# Side-chain swaps in a minibinder against an SCP domain-containing protein

The target is an SCP domain-containing protein from the Terrabacteria group, and the sequence used here may be a single domain of it.

Target sequence: MTIAQEILRLVNVERQRVNAPPLVLNDKLTTAAQRHAQDMATSRRMSHTGSDGSTMRSRIDATQYNWSTIGENVAMGQPTAAAVMAAWMSSPGHRQNILNPAFTELGVGYATGANRPYWAQVFARPR

Starting minibinder, 77 residues: MSIPERIDELAERLAEADPGVEAISHSMLVPVKGRELVEYREASARRTTGSPTARRLRRALRELVREYRRELERALR

A model of the two together, with the target as the first chain:
Amino acid sequence: MTIAQEILRLVNVERQRVNAPPLVLNDKLTTAAQRHAQDMATSRRMSHTGSDGSTMRSRIDATQYNWSTIGENVAMGQPTAAAVMAAWMSSPGHRQNILNPAFTELGVGYATGANRPYWAQVFARPR
Amino acid sequence: MSIPERIDELAERLAEADPGVEAISHSMLVPVKGRELVEYREASARRTTGSPTARRLRRALRELVREYRRELERALR
């Protein structure tokens, strides 16, 4: 099971508990999320702004994914998918992204830089 | 420097001061005045080494995030 599949599984466990529809992985969203996780790992900087000035919106647009709404959770330091999901679910704003019933698709990114893992998940509803 | 940029800078300084830090941040689009989609950011850090510098940076980050949340709440009303 890939890291992306494990994150998806954990997300959908939480969504099922609140009767939110499950998400599916999307390749374009994963491309955006993986590029950003790698950028954070390379720059050693956790941020929603990329080292090139990119934003959540511009990174998703660059893949030509057509969205009606989007959200992003990022993290640094958590060693496993279970650890990062527990951290995100313990925070109301991160939990709101994960549980938002408007989202239908998910992208996942993971990278390690200087012995520190970086995580990104990108949520969207297509247009 | 905007509050989101200051949040990012504090998180970066905290990561430099505390090799074991674990941090999270989220972003979402929220409508303001029914027309604009504004990116909201919130960050927190859970694990620190306990050094005086790391503790001070963690407190500053927490306070700045609270300030930003209050400003967004006013804008959404």
């Amino acid at each position: 099971m890939t890291i992306a599949q494990e994150i998806l599984r954990l997300v959908n466990v939480e969504r099922q508990r609140v009767n939110a529809p499950p998400l599916v992985l999307n390749d374009k969203l994963t491309t955006a999320a993986q590029r950003h996780a790698q950028d954070m790992a390379t720059s050693r900087r956790m941020s929603h702004t990329g080292s090139d000035g990119s934003t959540m919106r511009s990174r998703i647009d660059a893949t030509q994914y057509n969205w009606s709404t989007i959200g992003e959770n990022v993290a640094m330091g958590q060693p496993t998918a279970a650890a990062v999901m527990a951290a995100w679910m313990s925070s109301p704003g991160h939990r709101q992204n994960i549980l938002n019933p408007a989202f239908t698709e998910l992208g996942v990114g993971y990278a390690t830089g200087a012995n520190r893992p970086y995580w990104a998940q990108v949520f969207a509803r297509p247009r | 420097m905007s509050i989101p940029e200051r949040i990012d800078e504090l998180a970066e300084r905290l990561a430099e001061a505390d090799p074991g830090v674990e941090a999270i941040s989220h972003s979402m689009l929220v409508p303001v005045k029914g027309r604009e989609l504004v990116e909201y950011r919130e960050a927190s850090a859970r694990r620190t080494t306990g050094s005086p510098t790391a503790r001070r940076l963690r407190r500053a980050l927490r306070e700045l995030v609270r300030e930003y949340r209050r400003e967004l709440e006013r804008a959404l009303r």

The site centres on a target strand running from T69 to M76. Around it lie the target's R45–T49 loop, helical residues including M56, A87, W88 and H94, and R116 on another strand. The binder's first strand, including E22 to L29, pairs with the central target strand through backbone hydrogen bonds, while its first helix and second strand meet the neighbouring surface. All structures and binding changes described here are computational predictions rather than experimental observations.

Each mutant is built from and compared with the working design, the best design up to that point.

## 1. V21T+I24Y+L29W+E39T

Following V21T+I24Y+L29W+E39T, the complex shows severely impaired predicted binding. In the starting design, binder I24 rests against target A87, W88 and H94, and binder L29 against target M56, W67 and I70. Binder V21 and E39 only graze the surface. The mutant cannot be placed reliably on the target. Crowding by the two new aromatic rings is plausible, but no single swap can be blamed, and none is kept.

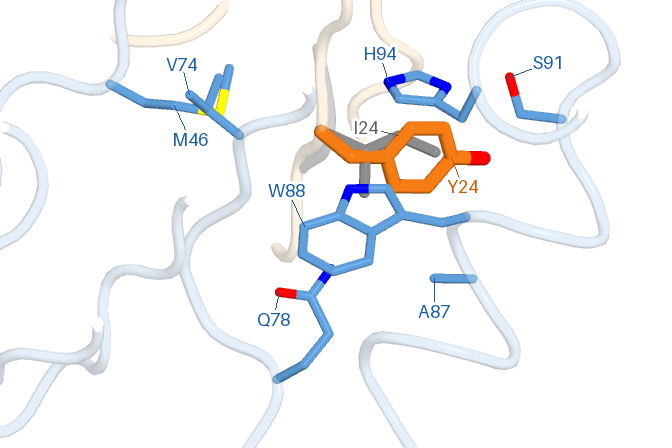
Binder swap I24Y, with the old side chain gray, the new one orange, and target residues including A87, W88 and H94 blue. Each close-up shows one of several predicted models, with close polar atoms joined by dashes; some don't hold up in repeat predictions, and the text doesn't count them.

## 2. S25I

According to the structural model, S25I sharply decreases binding to the target. Binder S25 sits midway along the first strand, against target M46 and H48. Its hydroxyl hydrogen-bonds to target H48, and its backbone to target H48, V74 and H94. Isoleucine removes the hydroxyl and adds branched bulk, which may keep the strand from seating. No dependable binding pose emerges, and serine stays.

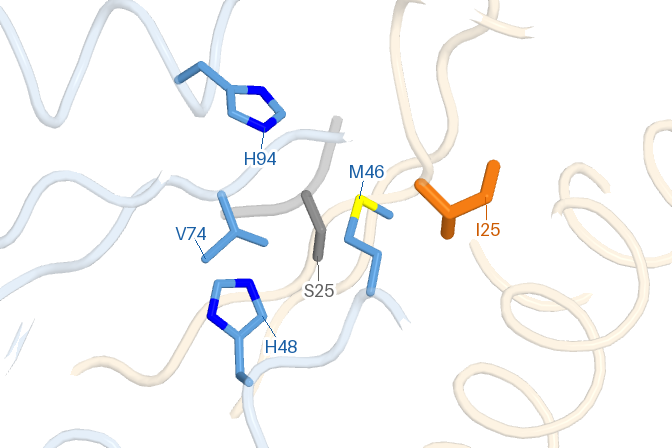
S25I laid onto the earlier design's pose, with target M46, H48, V74 and H94.

## 3. P4E+A11L

Set against the working design, the P4E+A11L mutant is predicted to bind much tighter. Both swaps lie in the binder's first helix. Where A11 only brushes target M76, L11 reaches target M46, a good hydrophobic partner for leucine. Position 4 has no stable contact in either design, although replacing proline could affect the helix.

Elsewhere, binder E39 gains packing against target M56, while binder D8, I24 and S25 each lose some packing. The leucine contact is a plausible source of the gain, but this mutant does not separate the swaps. Both enter the working design.

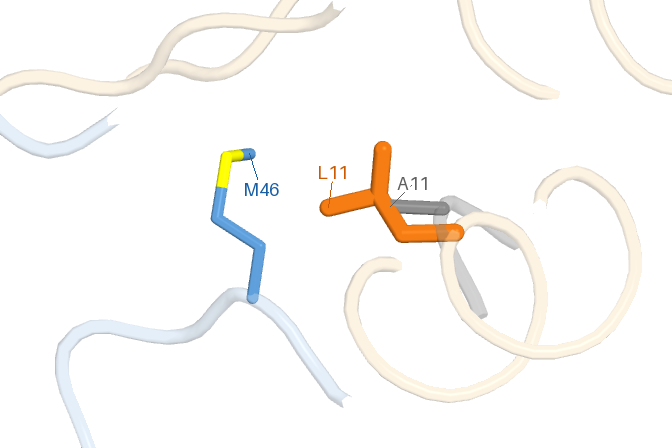
A11L beside target M46.

## 4. R47S

As a variant of the working design, R47S is predicted to be about equally effective at binding. This binder loop position makes no lasting target contact as arginine or serine, which is consistent with its charge and length mattering little. The swap is not adopted here.

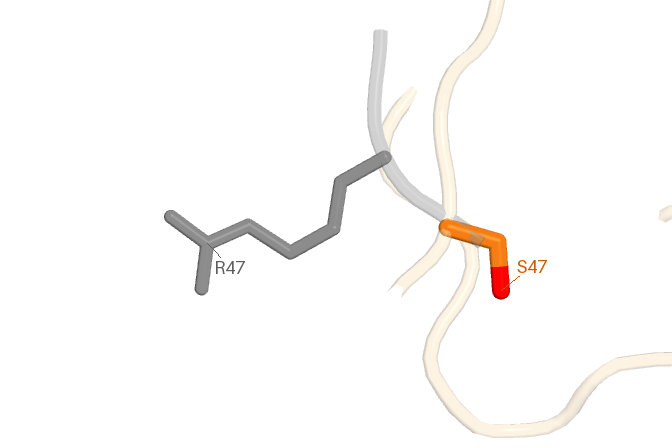
R47S, with no target residue near enough to draw.

## 5. I24L+S27H

Swapping in I24L+S27H is expected to leave a far weaker binder. L24 retains isoleucine's partners, target A87, W88 and H94. Binder H27, like serine, lies against target H48 and M56, and it adds a backbone hydrogen bond to H48.

The losses appear elsewhere: binder D18 gives up its bond to target R116, and binder S25 and L29 no longer pack against target H48 and M56, respectively. Different branching at 24 or extra bulk at 27 may shift the strand. Both swaps are discarded.

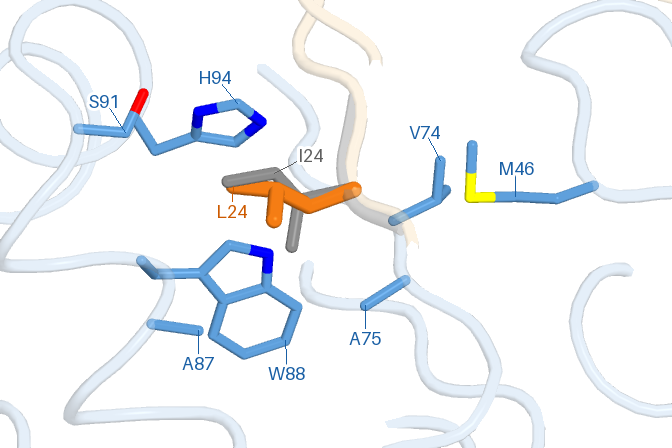
I24L among target residues including A87, W88 and H94.

## 6. I7R+K33R+R41Q+R47S

In the prediction, I7R+K33R+R41Q+R47S leaves the binder holding the target more tightly. In the first helix, R7 comes within glancing reach of target S47 and H48. On the second strand, Q41 keeps arginine's packing against target H48 but loses its hydrogen bond to target T49. Binder loop positions 33 and 47 remain without steady partners.

These contacts do not explain the gain. R47S alone is roughly neutral, which suggests that the other swaps are involved. All four are carried forward.

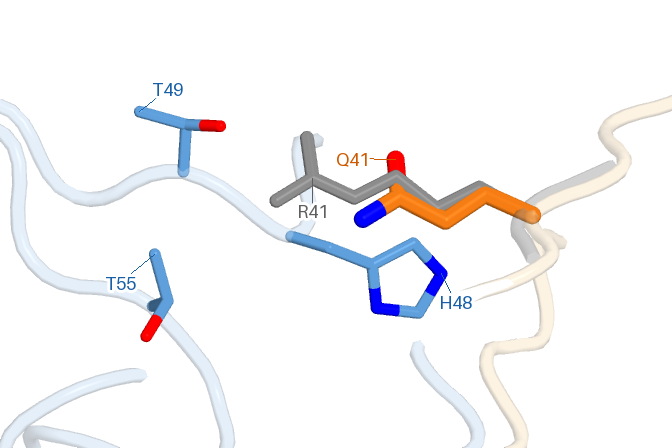
R41Q with target H48, T49 and T55.

## 7. A15E+M28Y

Following A15E+M28Y, modelled binding is greatly impaired. Binder A15, in the first helix, nestles against target M76 and bonds through its backbone to target R116. Glutamate trades these contacts for packing and a salt bridge with R116. On the binder strand, Y28 loses methionine's contact with target Q96 and merely skims nearby residues.

Binder L11 also loses target M46, although binder V21 and I24 gain contacts. The new charge pair apparently cannot offset the lost packing. Neither swap is retained.

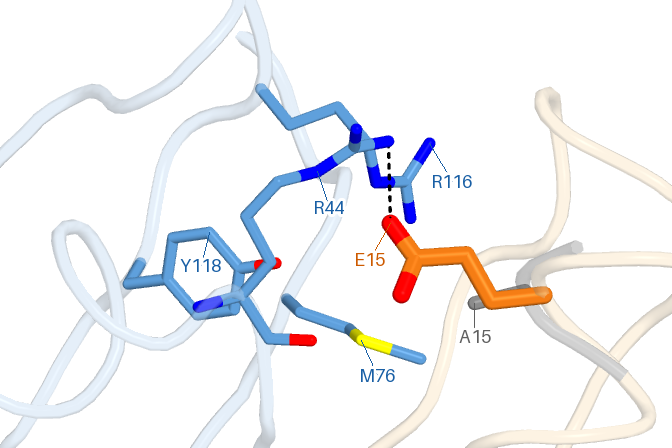
A15E with target R44, M76, R116 and Y118.

## 8. E12A

According to the model, E12A leaves binding essentially unaffected. Binder E12, in the first helix, forms a salt bridge with target R45 in the starting design, but has no persistent contact in the working design. Alanine has none either, so there seems to be little to lose. E12 stays.

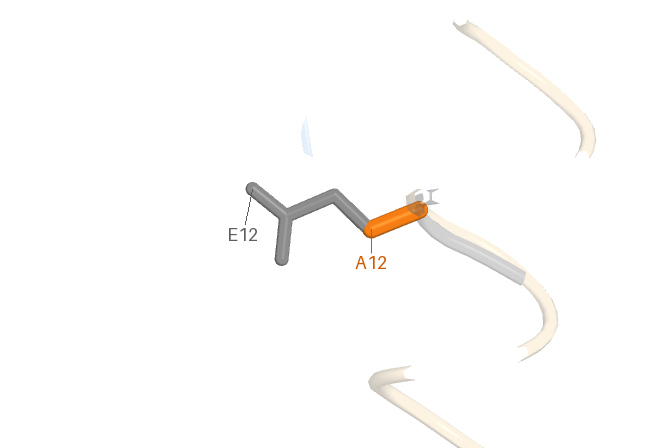
E12A, with no target residue within drawing range.

## 9. Y68A

Compared with the working design, the Y68A mutant is computed to bind tighter. Position 68 lies in the binder's second helix, where neither residue steadily engages the target, so the contacts offer no explanation. Removing the large ring might act indirectly through the binder's own fold. Y68A joins the working design.

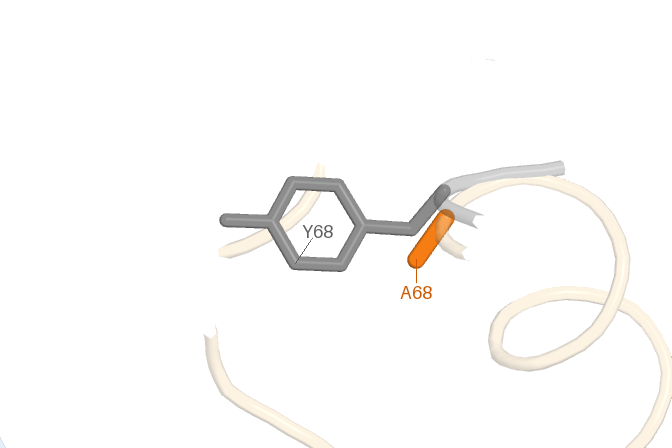
Y68A, with no target residue close enough to show.

## 10. A15E+A23Q+S25T+L29W

As a variant of the working design, A15E+A23Q+S25T+L29W is a far weaker binder in the prediction. E15 again replaces a backbone bond to target R116 with a salt bridge. On the binder strand, Q23 loses the backbone bond to target Q78, while T25 preserves serine's bonds and also touches target M46. Binder W29 keeps target W67 and gains a backbone bond to target I70, but stops packing against M56 and I70.

Binder L11, D18 and M28 lose contacts too. Four enlarged side chains may be more than this close-fitting surface accepts, and the set is dropped.

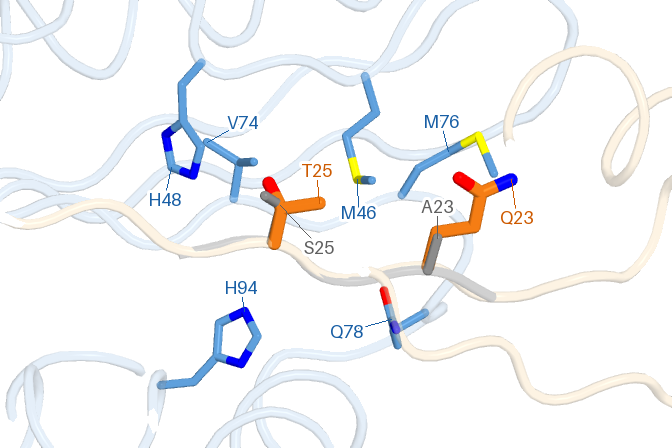
S25T and A23Q with target residues including M46, H48, M76 and Q78.

## 11. L11M

Swapping in L11M is predicted to leave an about equally good binder. Methionine keeps leucine's contact with target M46 and extends to target M76, with no evident benefit. Either medium-sized hydrophobic side chain appears to suit this helix position. Leucine remains in place.

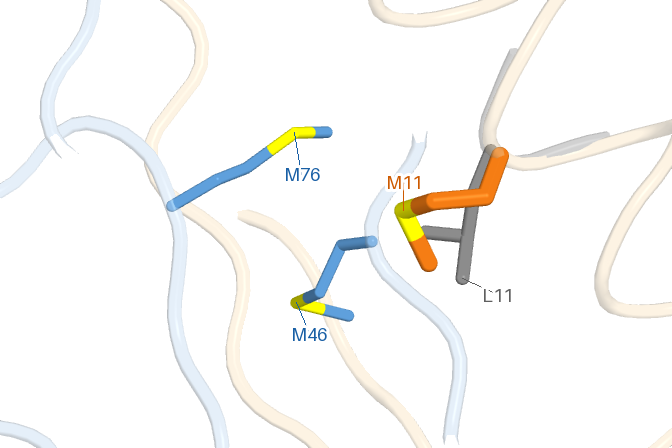
L11M with target M46 and M76.

## 12. A15R+S25F

A15R+S25F is expected to leave the binder attached far less tightly. In the working design, A15 sits against target M76 and S25 hydrogen-bonds to target H48. The mutant has no trustworthy pose from which to read new contacts. Arginine could be repelled by target R116, and phenylalanine could crowd the strand, as inferred for S25I. Neither is kept.

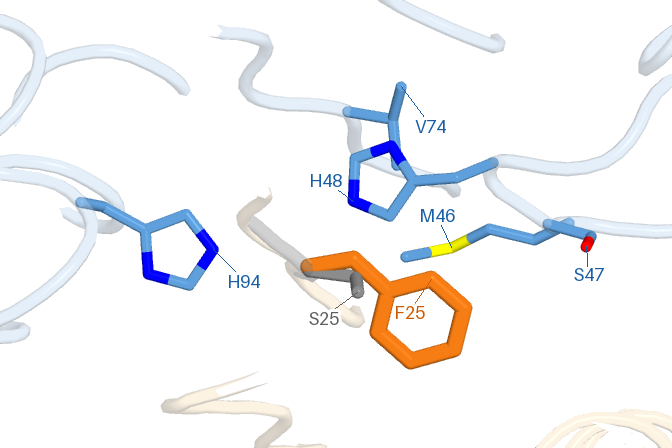
S25F with target M46, S47, H48, V74 and H94.

## 13. E4P

Following E4P, which restores the starting residue, the complex shows largely unchanged predicted binding. Binder E4 now hydrogen-bonds to target T49 in the working design, and proline gives up that bond at little apparent cost. This suggests that A11L supplies most of the gain in mutant 3, although the background has since changed. E4 is retained.

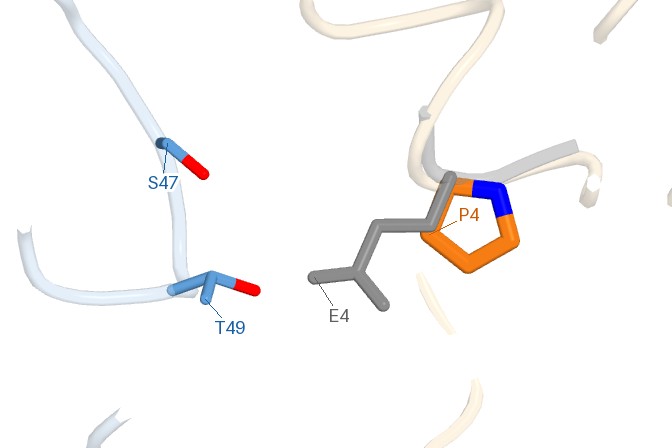
E4P near target S47 and T49.

## 14. D8A+I24F

The structural model indicates that D8A+I24F decreases binding. Alanine removes the carboxylate with which binder D8 forms a salt bridge to target R45 and a hydrogen bond to target S47. Binder F24 keeps isoleucine's partners and adds target A75 and S91, while binder D18 loses its bond to target R116. The cost could come from the missing polar contacts, from fitting in the ring, or from both. The working design is unchanged.

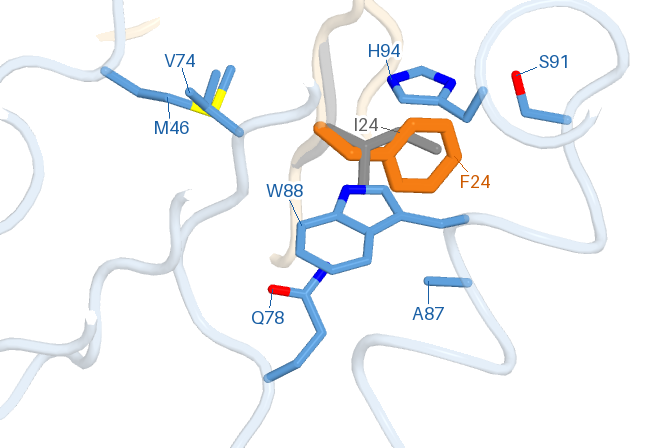
I24F among target residues including A87, W88, S91 and H94.

## 15. S25G+H26M

The S25G+H26M mutant and the working design are predicted to bind about the same. Binder G25 loses serine's contacts with target H48 but keeps the backbone bonds to target V74 and H94. Binder M26 reproduces histidine's backbone bonds and its packing against target G93 and H94.

Unless the swaps offset each other, the serine hydroxyl is dispensable, which points to bulk as the problem with S25I. The pair is not carried forward.

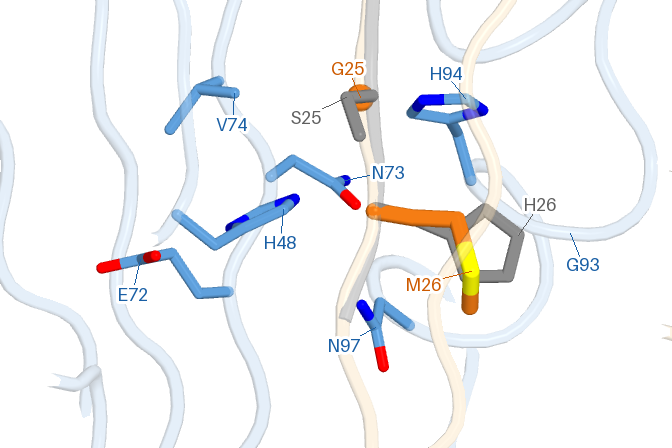
H26M and S25G with target residues including H48, V74, G93 and H94.

## 16. E4A+A23Y

As a variant of the working design, E4A+A23Y is modelled as a weaker binder. A4 loses the hydrogen bond to target T49. Binder Y23 maintains alanine's contacts with target M46, M76 and Q78, but binder L11 and D18 lose their hold on target M46 and R116, respectively. Since E4P sheds the same T49 bond with little effect, the tyrosine is the likelier cause, perhaps by displacing its neighbours. Both swaps are set aside.

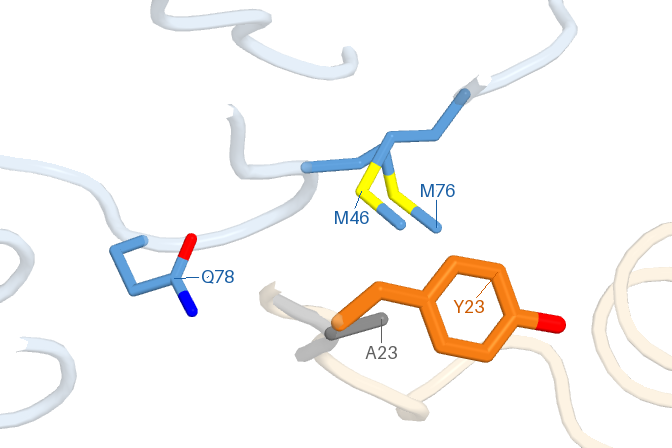
A23Y with target M46, M76 and Q78.

## 17. E4H+A23Q+S25W+M28N

Swapping in E4H+A23Q+S25W+M28N is predicted to leave a much weaker binder. H4 loses the bond to target T49, Q23 the backbone bond to target Q78, and N28 the packing against target Q96. Binder W25 spreads over target M46, S47, H48 and V74 but lacks serine's side-chain hydrogen bond.

Further along, binder S27 gains a backbone bond to target H48 and binder L29 loses target M56. The large ring may distort the strand's fit, though its effect is not isolated. None of the swaps is kept.

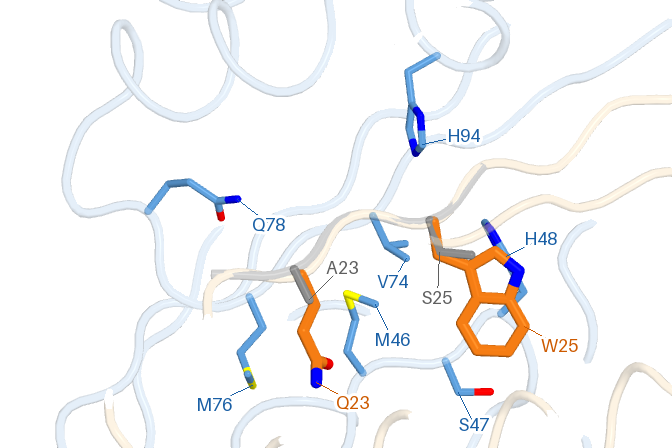
S25W and A23Q with target residues including M46, H48, V74 and Q78.

## 18. E4N+S27A+L37R+Q41Y

By prediction, E4N+S27A+L37R+Q41Y leaves the binder holding the target about as tightly. N4 loses the bond to target T49, while binder A27 preserves all of serine's contacts. On the binder's second strand, Y41 still lies against target H48. Binder R37 hydrogen-bonds to target R57 and S68 where leucine scarcely reaches R57, and binder E39 gains bonds to target T55 and R57.

The added polar contacts bring no net advantage, perhaps because water competes for them. The working design stands.

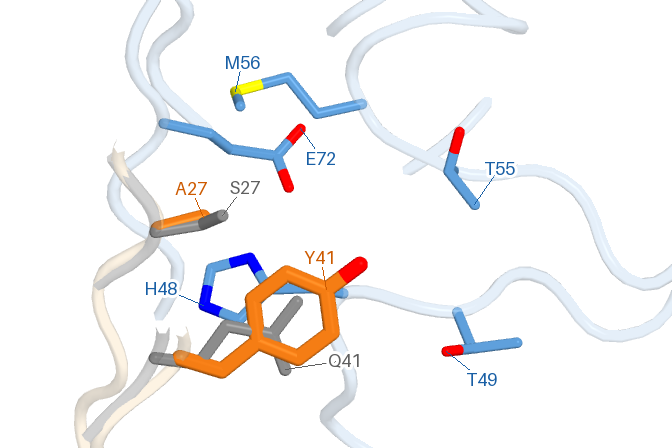
S27A and Q41Y with target H48, T49, T55, M56 and E72.

## 19. S25F+S27I

Following S25F+S27I, computed binding is severely impaired. Both binder positions keep their backbone pairing and touch more of the target, with F25 adding target M46, S47 and V74 to its packing and I27 adding target E72. However, the serine hydroxyl's bond to target H48 disappears, binder L29 loses target M56 and W67, and binder E39 loses M56 as well. Bulk in the middle of the strand may lever its end away. The swaps are rejected.

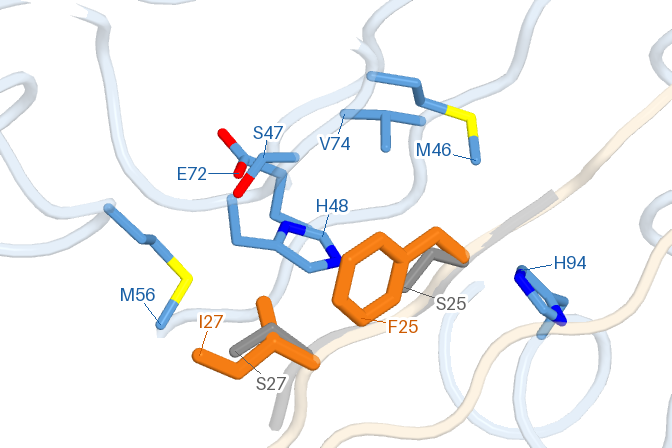
S25F and S27I with target residues including M46, H48, M56 and E72.

## The final design

The best design overall is mutant 9, which carries P4E+I7R+A11L+K33R+R41Q+R47S+Y68A. It is predicted to bind far better than the starting design, and its interface is modelled with confidence.

Final sequence: MSIEERRDELLERLAEADPGVEAISHSMLVPVRGRELVEYQEASARSTTGSPTARRLRRALRELVREARRELERALR

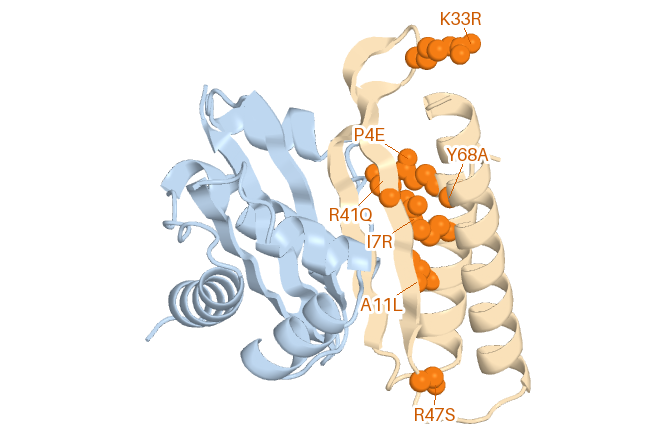
The whole final complex, with the target pale blue, the binder pale orange, and side chains that differ from the start as orange spheres.

## What this target wants from a binder

The predictions favor a closely seated strand, with binder positions 23, 25 and 27 pairing through their backbones with target M76, V74 and E72. Small side chains suit all three: alanine at 23, serine or glycine at 25, and serine or alanine at 27. Every mutant that enlarges one of them has weaker predicted binding, though only S25I does so in isolation.

Around this core, the predictions favor keeping binder I24 against target A87, W88 and H94, binder M28 against target Q96, and binder L29 against target M56, W67 and I70. The evidence for all three comes from combined swaps. Binder position 26 appears to accept histidine or methionine, and position 41 meets target H48 as arginine, glutamine or tyrosine.

In the binder's first helix, the favored pattern is leucine or methionine at 11 against target M46, alanine at 15 against target M76, and probably aspartate at 8 for target R45 and S47. Binder positions 4, 12 and 47 are tolerant, and alanine at 68 is favored without any steady contact. The main thing to avoid is added bulk along the paired strand or a long charged residue at 15, since the new contacts these make tend to come with losses elsewhere in the modelled interface.